Improving an antibody Fv against a Halobacterium cupin domain protein

The target, a cupin domain-containing protein from Halobacterium: MTASETASHVVRRASDVEYETVDAADGMRKGVLLDDSDGAPNFAMRRFVLESGASVPEHTNEVEHEQYVLAGEYTVGIEGETYEVSAGDSLLVPAGAVHWYENDGDEEGAFICVVPNGDDSIELVE

The starting antibody: VH: QVQLVESGGGVVQPGRSLRLSCAASGFIFRHYKMHWVRQAPGKGLEWVALIQMHGHKQYYSDSVKGRFTISRDNSKNTLYLQLKSLRPDDTAVYYCVGQGIRLDGEKEEHWGQGTLVTVSS VL: DIQMTQSPSSLSASIGDRVTITCRASRHIRDRLNWYQHKPGRAPKLLIYEASILQAGVPSRFSGSGSGTDFTFTISSLQPEDFATYYCQQYYGFIHAFGGGTKVDIK

Co-folded model of the target and the binder:
């Protein structure tokens, strides 16, 4: 008895996503939704959660981040400008841009983040 | 060498005001949430106020809300507490406290040695 | 504001004893709880954050557990340098609060 598999596609259920704490942040969690381990060769899709009171200090990344806000209202600083964002907003954080996050609301924030595959390490700004 | 140095404490009459300062050095001040914590003589620790890294949000305990104002100047690496309408039960040692996170996810926390505020007639 | 009830207010113990201190929060605070050691003439020292995570450089005889409303701090084998006052602190959301403290004295 042989079952046929469609090896090139993936549907990941929300309940199957594993979340981990983001080390350079206070109160941020990251769930990898799809990436190269799933057969996606170009970019990774992640979902981030900003807990109430969460903060991420000024930092940079070597790759650009494209973001879509799913939930909550929170503050983003990008290259010295400050923005209040809410569900439905989109953001582009260019590679090397200095940015930070603060969730000063009572509700969780959440956003989708799409990055190129490769080095997405956080560098704190001195 | 990390330092938080409080100043501005002293003896004042009830109803008067004081301004406390906390000079920070040896760490990147703007990466830290800042707090004031006080300890009245013979009593335990009491949290007073919090200010976010970039100064746009402040939070207060009920005991000081409306009377105290926390602020920061990141260009001067300095935290402030303006104490107004002082009461005898505000008598305490006031500590400056900084909380941050290292790149590896470990918490860092720095405390000053405190400055004494005495409110008495 | 969330109140923290810390017990006991004081205790006497001998070197080598296991010491247990508890805190109860008036509302669910998840794991947003710190434990501090405070010795006279010194600033308080953070020992444990997020209820159970040991701060770097803190000896492994210190531990914490719990979540929600009930939290426990333990010293597995009391040492001479551990005689101090200990405080829990909740930091759920933006309004913080300390427990009343526990003075650990030599028996």

The site combines strands with loops rich in acidic residues. At the start, VH covers target S55, P57, W100 and E102 and reaches the loop around D26 and the C-terminal tail, while VL meets target E51 and the loop around G105. Antibody residues are marked VH or VL, and numbering runs sequentially along each chain. All structures and outcomes here are computed, not measured, and may be mistaken. Each candidate is made from the best design so far and compared with it.

1. The first candidate combines VH M53S, in CDR-H2, with VL R30Y, in CDR-L1, and is a far poorer predicted binder. VH M53 lies against target S55, P57 and E102, a surface that serine is probably too small to cover. VL R30 forms a salt bridge with target E51, though it also sits near the like charge of target R29. The candidate has no reliable pose, so neither swap can be singled out.

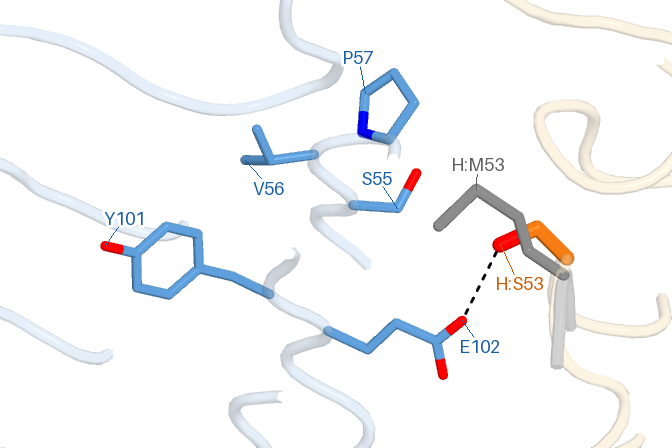
VH M53S beside target S55, P57 and E102, with the old side chain gray, the new one orange and target residues blue. Only one of the repeated predictions is pictured each time, with dashes for its possible hydrogen bonds; the discussion ignores those that don't recur across predictions.

2. VH M53Y on its own ranks far lower. Again no dependable pose emerges, so the new contacts are unknown. A rigid aromatic ring may not fit where flexible methionine lies against target S55 and P57.

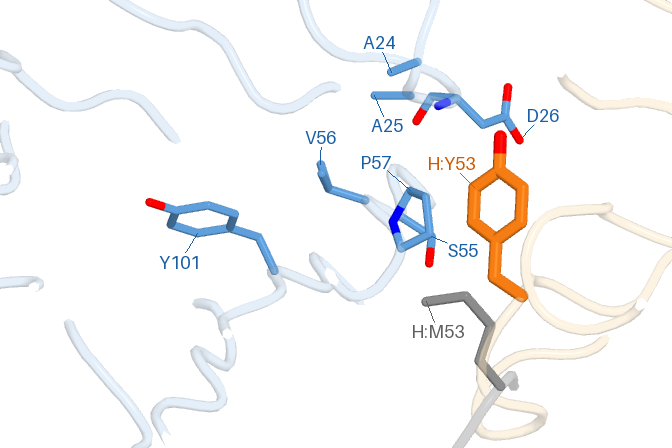
VH M53Y with target S55, V56 and P57.

3. With VH D104E in CDR-H3 and VL F94Y in CDR-L3, the ranking is about the same. Either acid at VH 104 only grazes target D23. VL Y94 packs against and hydrogen-bonds to target D106, but gives up the phenylalanine's contacts with target G53, D104 and G105. Nearby, VH H54 trades packing on target E58 for a hydrogen bond to E102. Gains and losses seem to cancel, and the starting design stays.

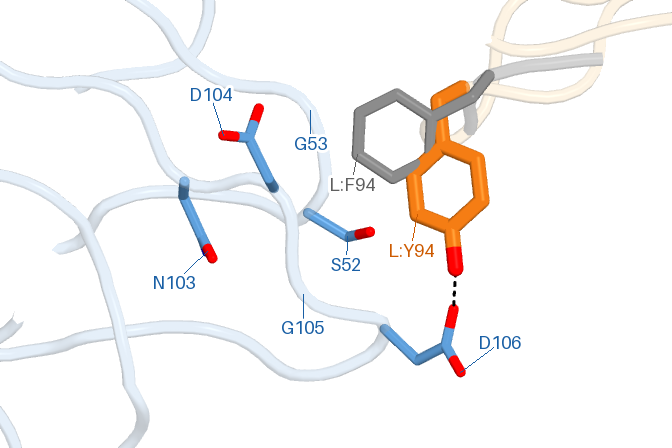
VL F94Y with target G53, D104, G105 and D106.

4. Pairing VH K57R in CDR-H2 with VH R102K in CDR-H3 makes little difference to predicted binding. Both swaps preserve the charge. Arginine at VH 57 rests on target D104 just as lysine does, and VH 102 stays at the fringe, brushing target A24. Neither is kept.

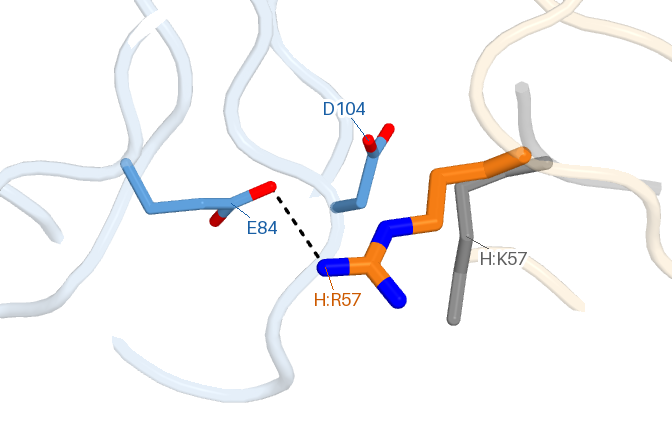
VH K57R with target E84 and D104.

5. The CDR-H3 swaps VH R102G and L103F leave the rank roughly level. VH R102 hardly reaches the target, so removing its side chain probably costs little. Phenylalanine at VH 103 keeps the leucine's hydrophobic contact with target L124 but loses I122. The starting design remains the best so far.

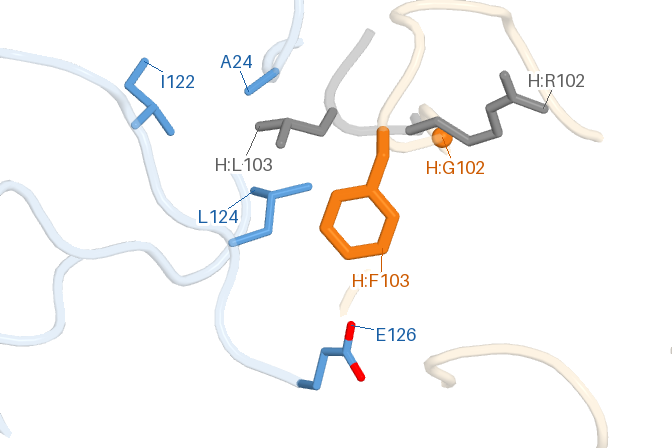
VH R102G and L103F near target A24, I122 and L124.

6. VH H56R, in CDR-H2, gives a better predicted binder. The histidine packs on target W100 and E102 and hydrogen-bonds to E102 and D104. Arginine leaves those partners, lies across target T75 and T82, and forms a salt bridge with E84. Its longer reach and full positive charge likely suit this acidic surface. The swap is carried forward.

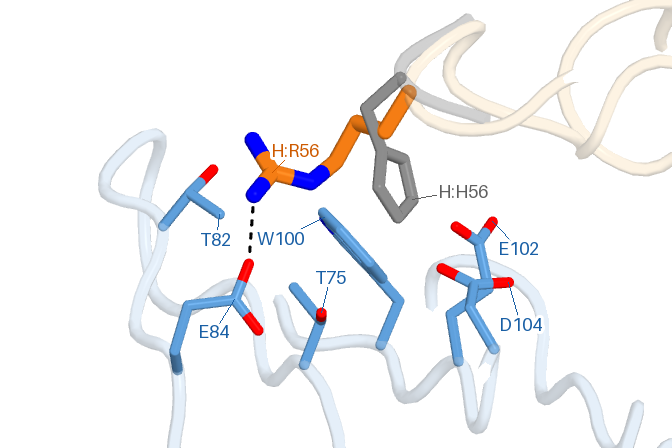
VH H56R among target T75, T82, E84, W100 and E102.

7. VL R32Y, in CDR-L1, ranks about even with the new best. The salt bridge to target E51 becomes a hydrogen bond plus packing on the same residue, while VL F94 loses touch with target G105. A neutral side chain can apparently serve here if it still engages the acid. The arginine stays.

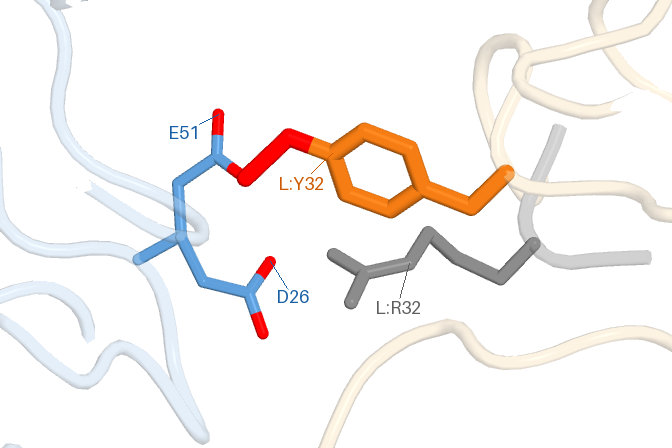
VL R32Y with target D26 and E51.

8. Predicted binding is essentially unchanged by VH K33R in CDR-H1. Arginine preserves the lysine's salt bridge to target D26 and its hydrogen bond to the backbone of G53. An added hydrogen bond to target S55 brings no evident benefit, and the swap is not kept.

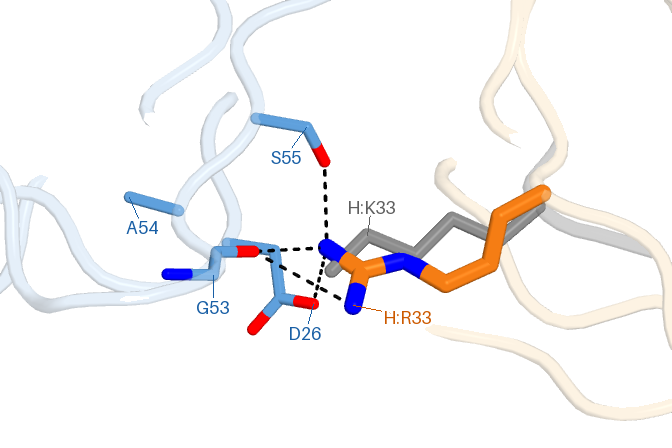
VH K33R with target D26, G53 and S55.

9. VH K57R returns, now with VL F94K, and the candidate ranks higher. At VL 94, a ring resting on target D104 and G105 gives way to a lysine that hydrogen-bonds to the D104 backbone and forms a salt bridge with D106. VH R57 adds salt bridges to target E84 and D104, and VH Y59 gains a hydrogen bond to D104, though VH R56 loses contact with target T75. Better charge matching is a plausible cause. VH K57R did little in candidate 4, but its surroundings differ here, so the credit cannot be divided. Both swaps are carried forward.

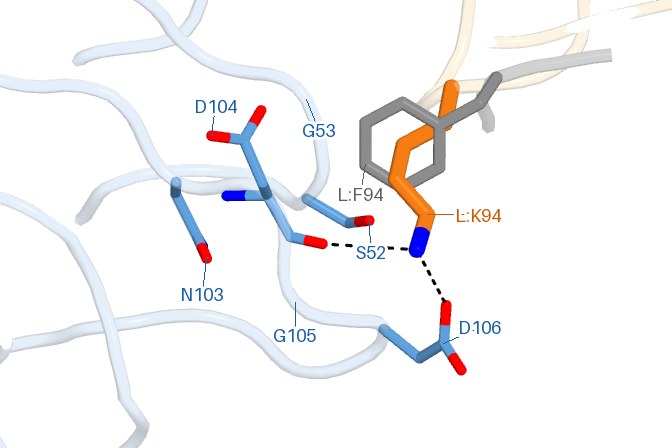
VL F94K with target D104, G105 and D106.

10. VH R56I together with VL Y92L, in CDR-L3, is a poorer predicted binder. VH 56 moves from target T82 to W100 and loses its charge. VL 92, which only skimmed target E51, now has no lasting contact, and the salt bridge between VL R32 and target D26 disappears. The drop fits a preference for arginine at VH 56, although either swap could contribute.

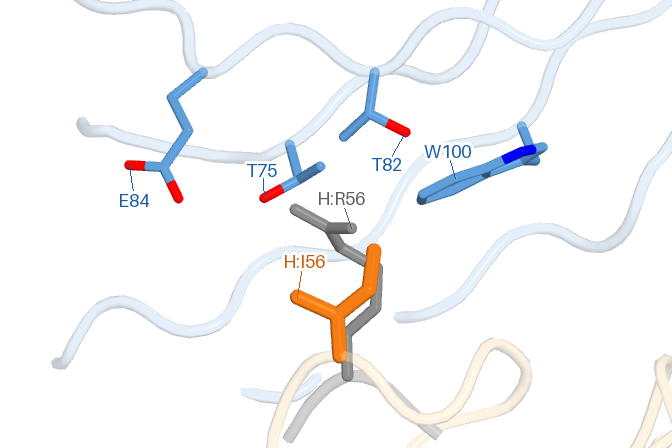
VH R56I with target T82, E84 and W100.

11. A candidate carrying VH M53Q and VL Y92Q ranks far lower. In the best design so far, VH M53 covers target S55, V56, P57 and E102, whereas glutamine offers just a hydrogen bond to S55. VL Q92 loses the tyrosine's marginal contact with target E51. Lost nonpolar packing at VH 53 is the likelier cause, since glutamine is similar in size to methionine but polar.

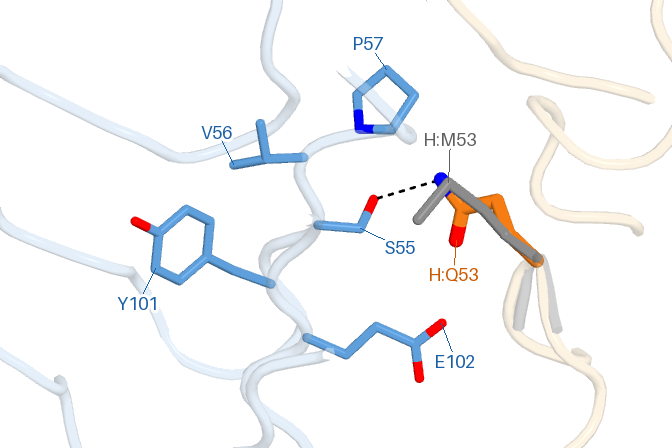
VH M53Q with target S55, V56, P57 and E102.

12. Combining VH K33S and L103W produces a far poorer predicted binder, and its pose cannot be trusted. Serine cannot replace the lysine's salt bridge to target D26, and tryptophan may crowd target L124 and E126, where the leucine sits. Either change could be responsible.

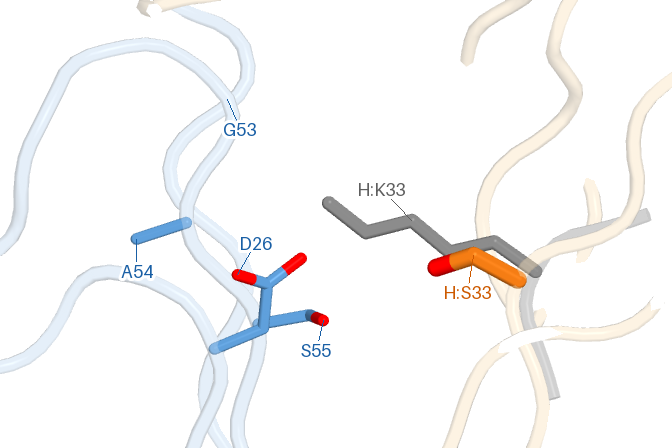
VH K33S with target D26 and G53.

13. VL R32P ranks lower. By this stage the arginine forms salt bridges with both target D26 and E51. Proline holds no contact with the target, and VL R30 also stops packing on target R29. Unlike the tyrosine tried earlier, proline has no hydrogen bond to offer an acid, and it may distort the loop.

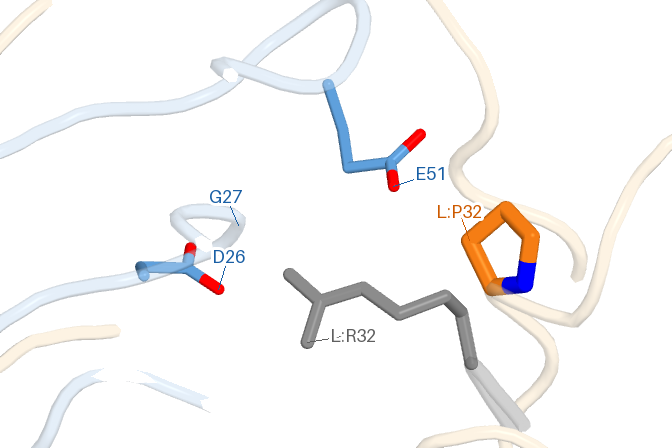
VL R32P with target D26 and E51.

14. VH M53L with VH I101V, in CDR-H3, is a better predicted binder. VH L53 still packs on target S55 and P57, but not on V56 or E102. VH V101 keeps target A24 and L124 and lets go of A25 and P57. Meanwhile VH K33 gains packing on target D26, and VH K107 on target D23. These more compact hydrophobic residues may let their neighbors settle closer, but the contacts do not clearly explain the gain or assign it to one swap. Both are kept.

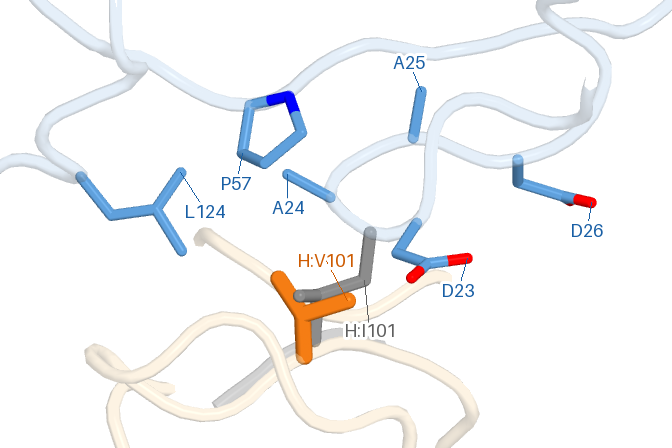
VH I101V with target A24, A25, P57 and L124.

Candidate 14 is the best overall. It carries VH M53L, H56R, K57R and I101V and VL F94K, has a confidently modelled interface, and is a far better predicted binder than the start.

Its sequence: VH: QVQLVESGGGVVQPGRSLRLSCAASGFIFRHYKMHWVRQAPGKGLEWVALIQLHGRRQYYSDSVKGRFTISRDNSKNTLYLQLKSLRPDDTAVYYCVGQGVRLDGEKEEHWGQGTLVTVSS VL: DIQMTQSPSSLSASIGDRVTITCRASRHIRDRLNWYQHKPGRAPKLLIYEASILQAGVPSRFSGSGSGTDFTFTISSLQPEDFATYYCQQYYGKIHAFGGGTKVDIK

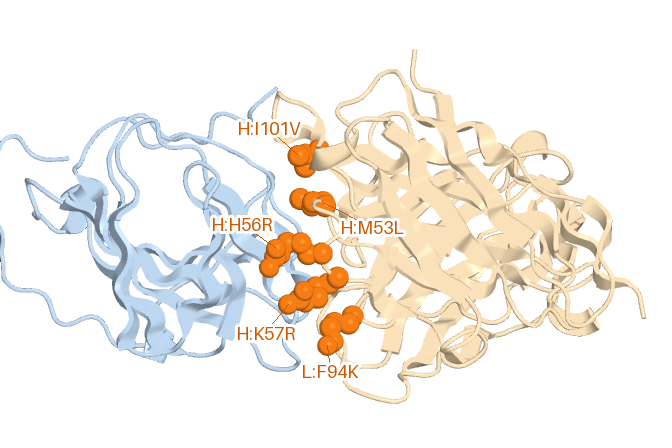
The final complex, with the target pale blue, the antibody pale orange and the changed side chains as orange spheres.

For this target, the predictions favor nonpolar packing surrounded by positive side chains that reach its acids. VH 53 does best with methionine or leucine against target S55 and P57, and aliphatic residues at VH 101 and 103 suit target A24 and L124. Among the charged positions, the models favor arginine at VH 56 near target E84, lysine or arginine at VH 33 for target D26, and lysine at VL 94 for target D106, adopted together with arginine at VH 57 beside target D104. VL 32 needs a partner for target E51, either arginine or tyrosine. VH R30, H31 and H54, never varied, hold the target's tail and its P57 and E58, while VH 102 and 104 appear peripheral.

The predictions argue against tyrosine at VH 53 and proline at VL 32. Less certainly, because they were tried only in pairs, they also disfavor polar residues at VH 53 and giving up the positive charge at VH 33 or 56.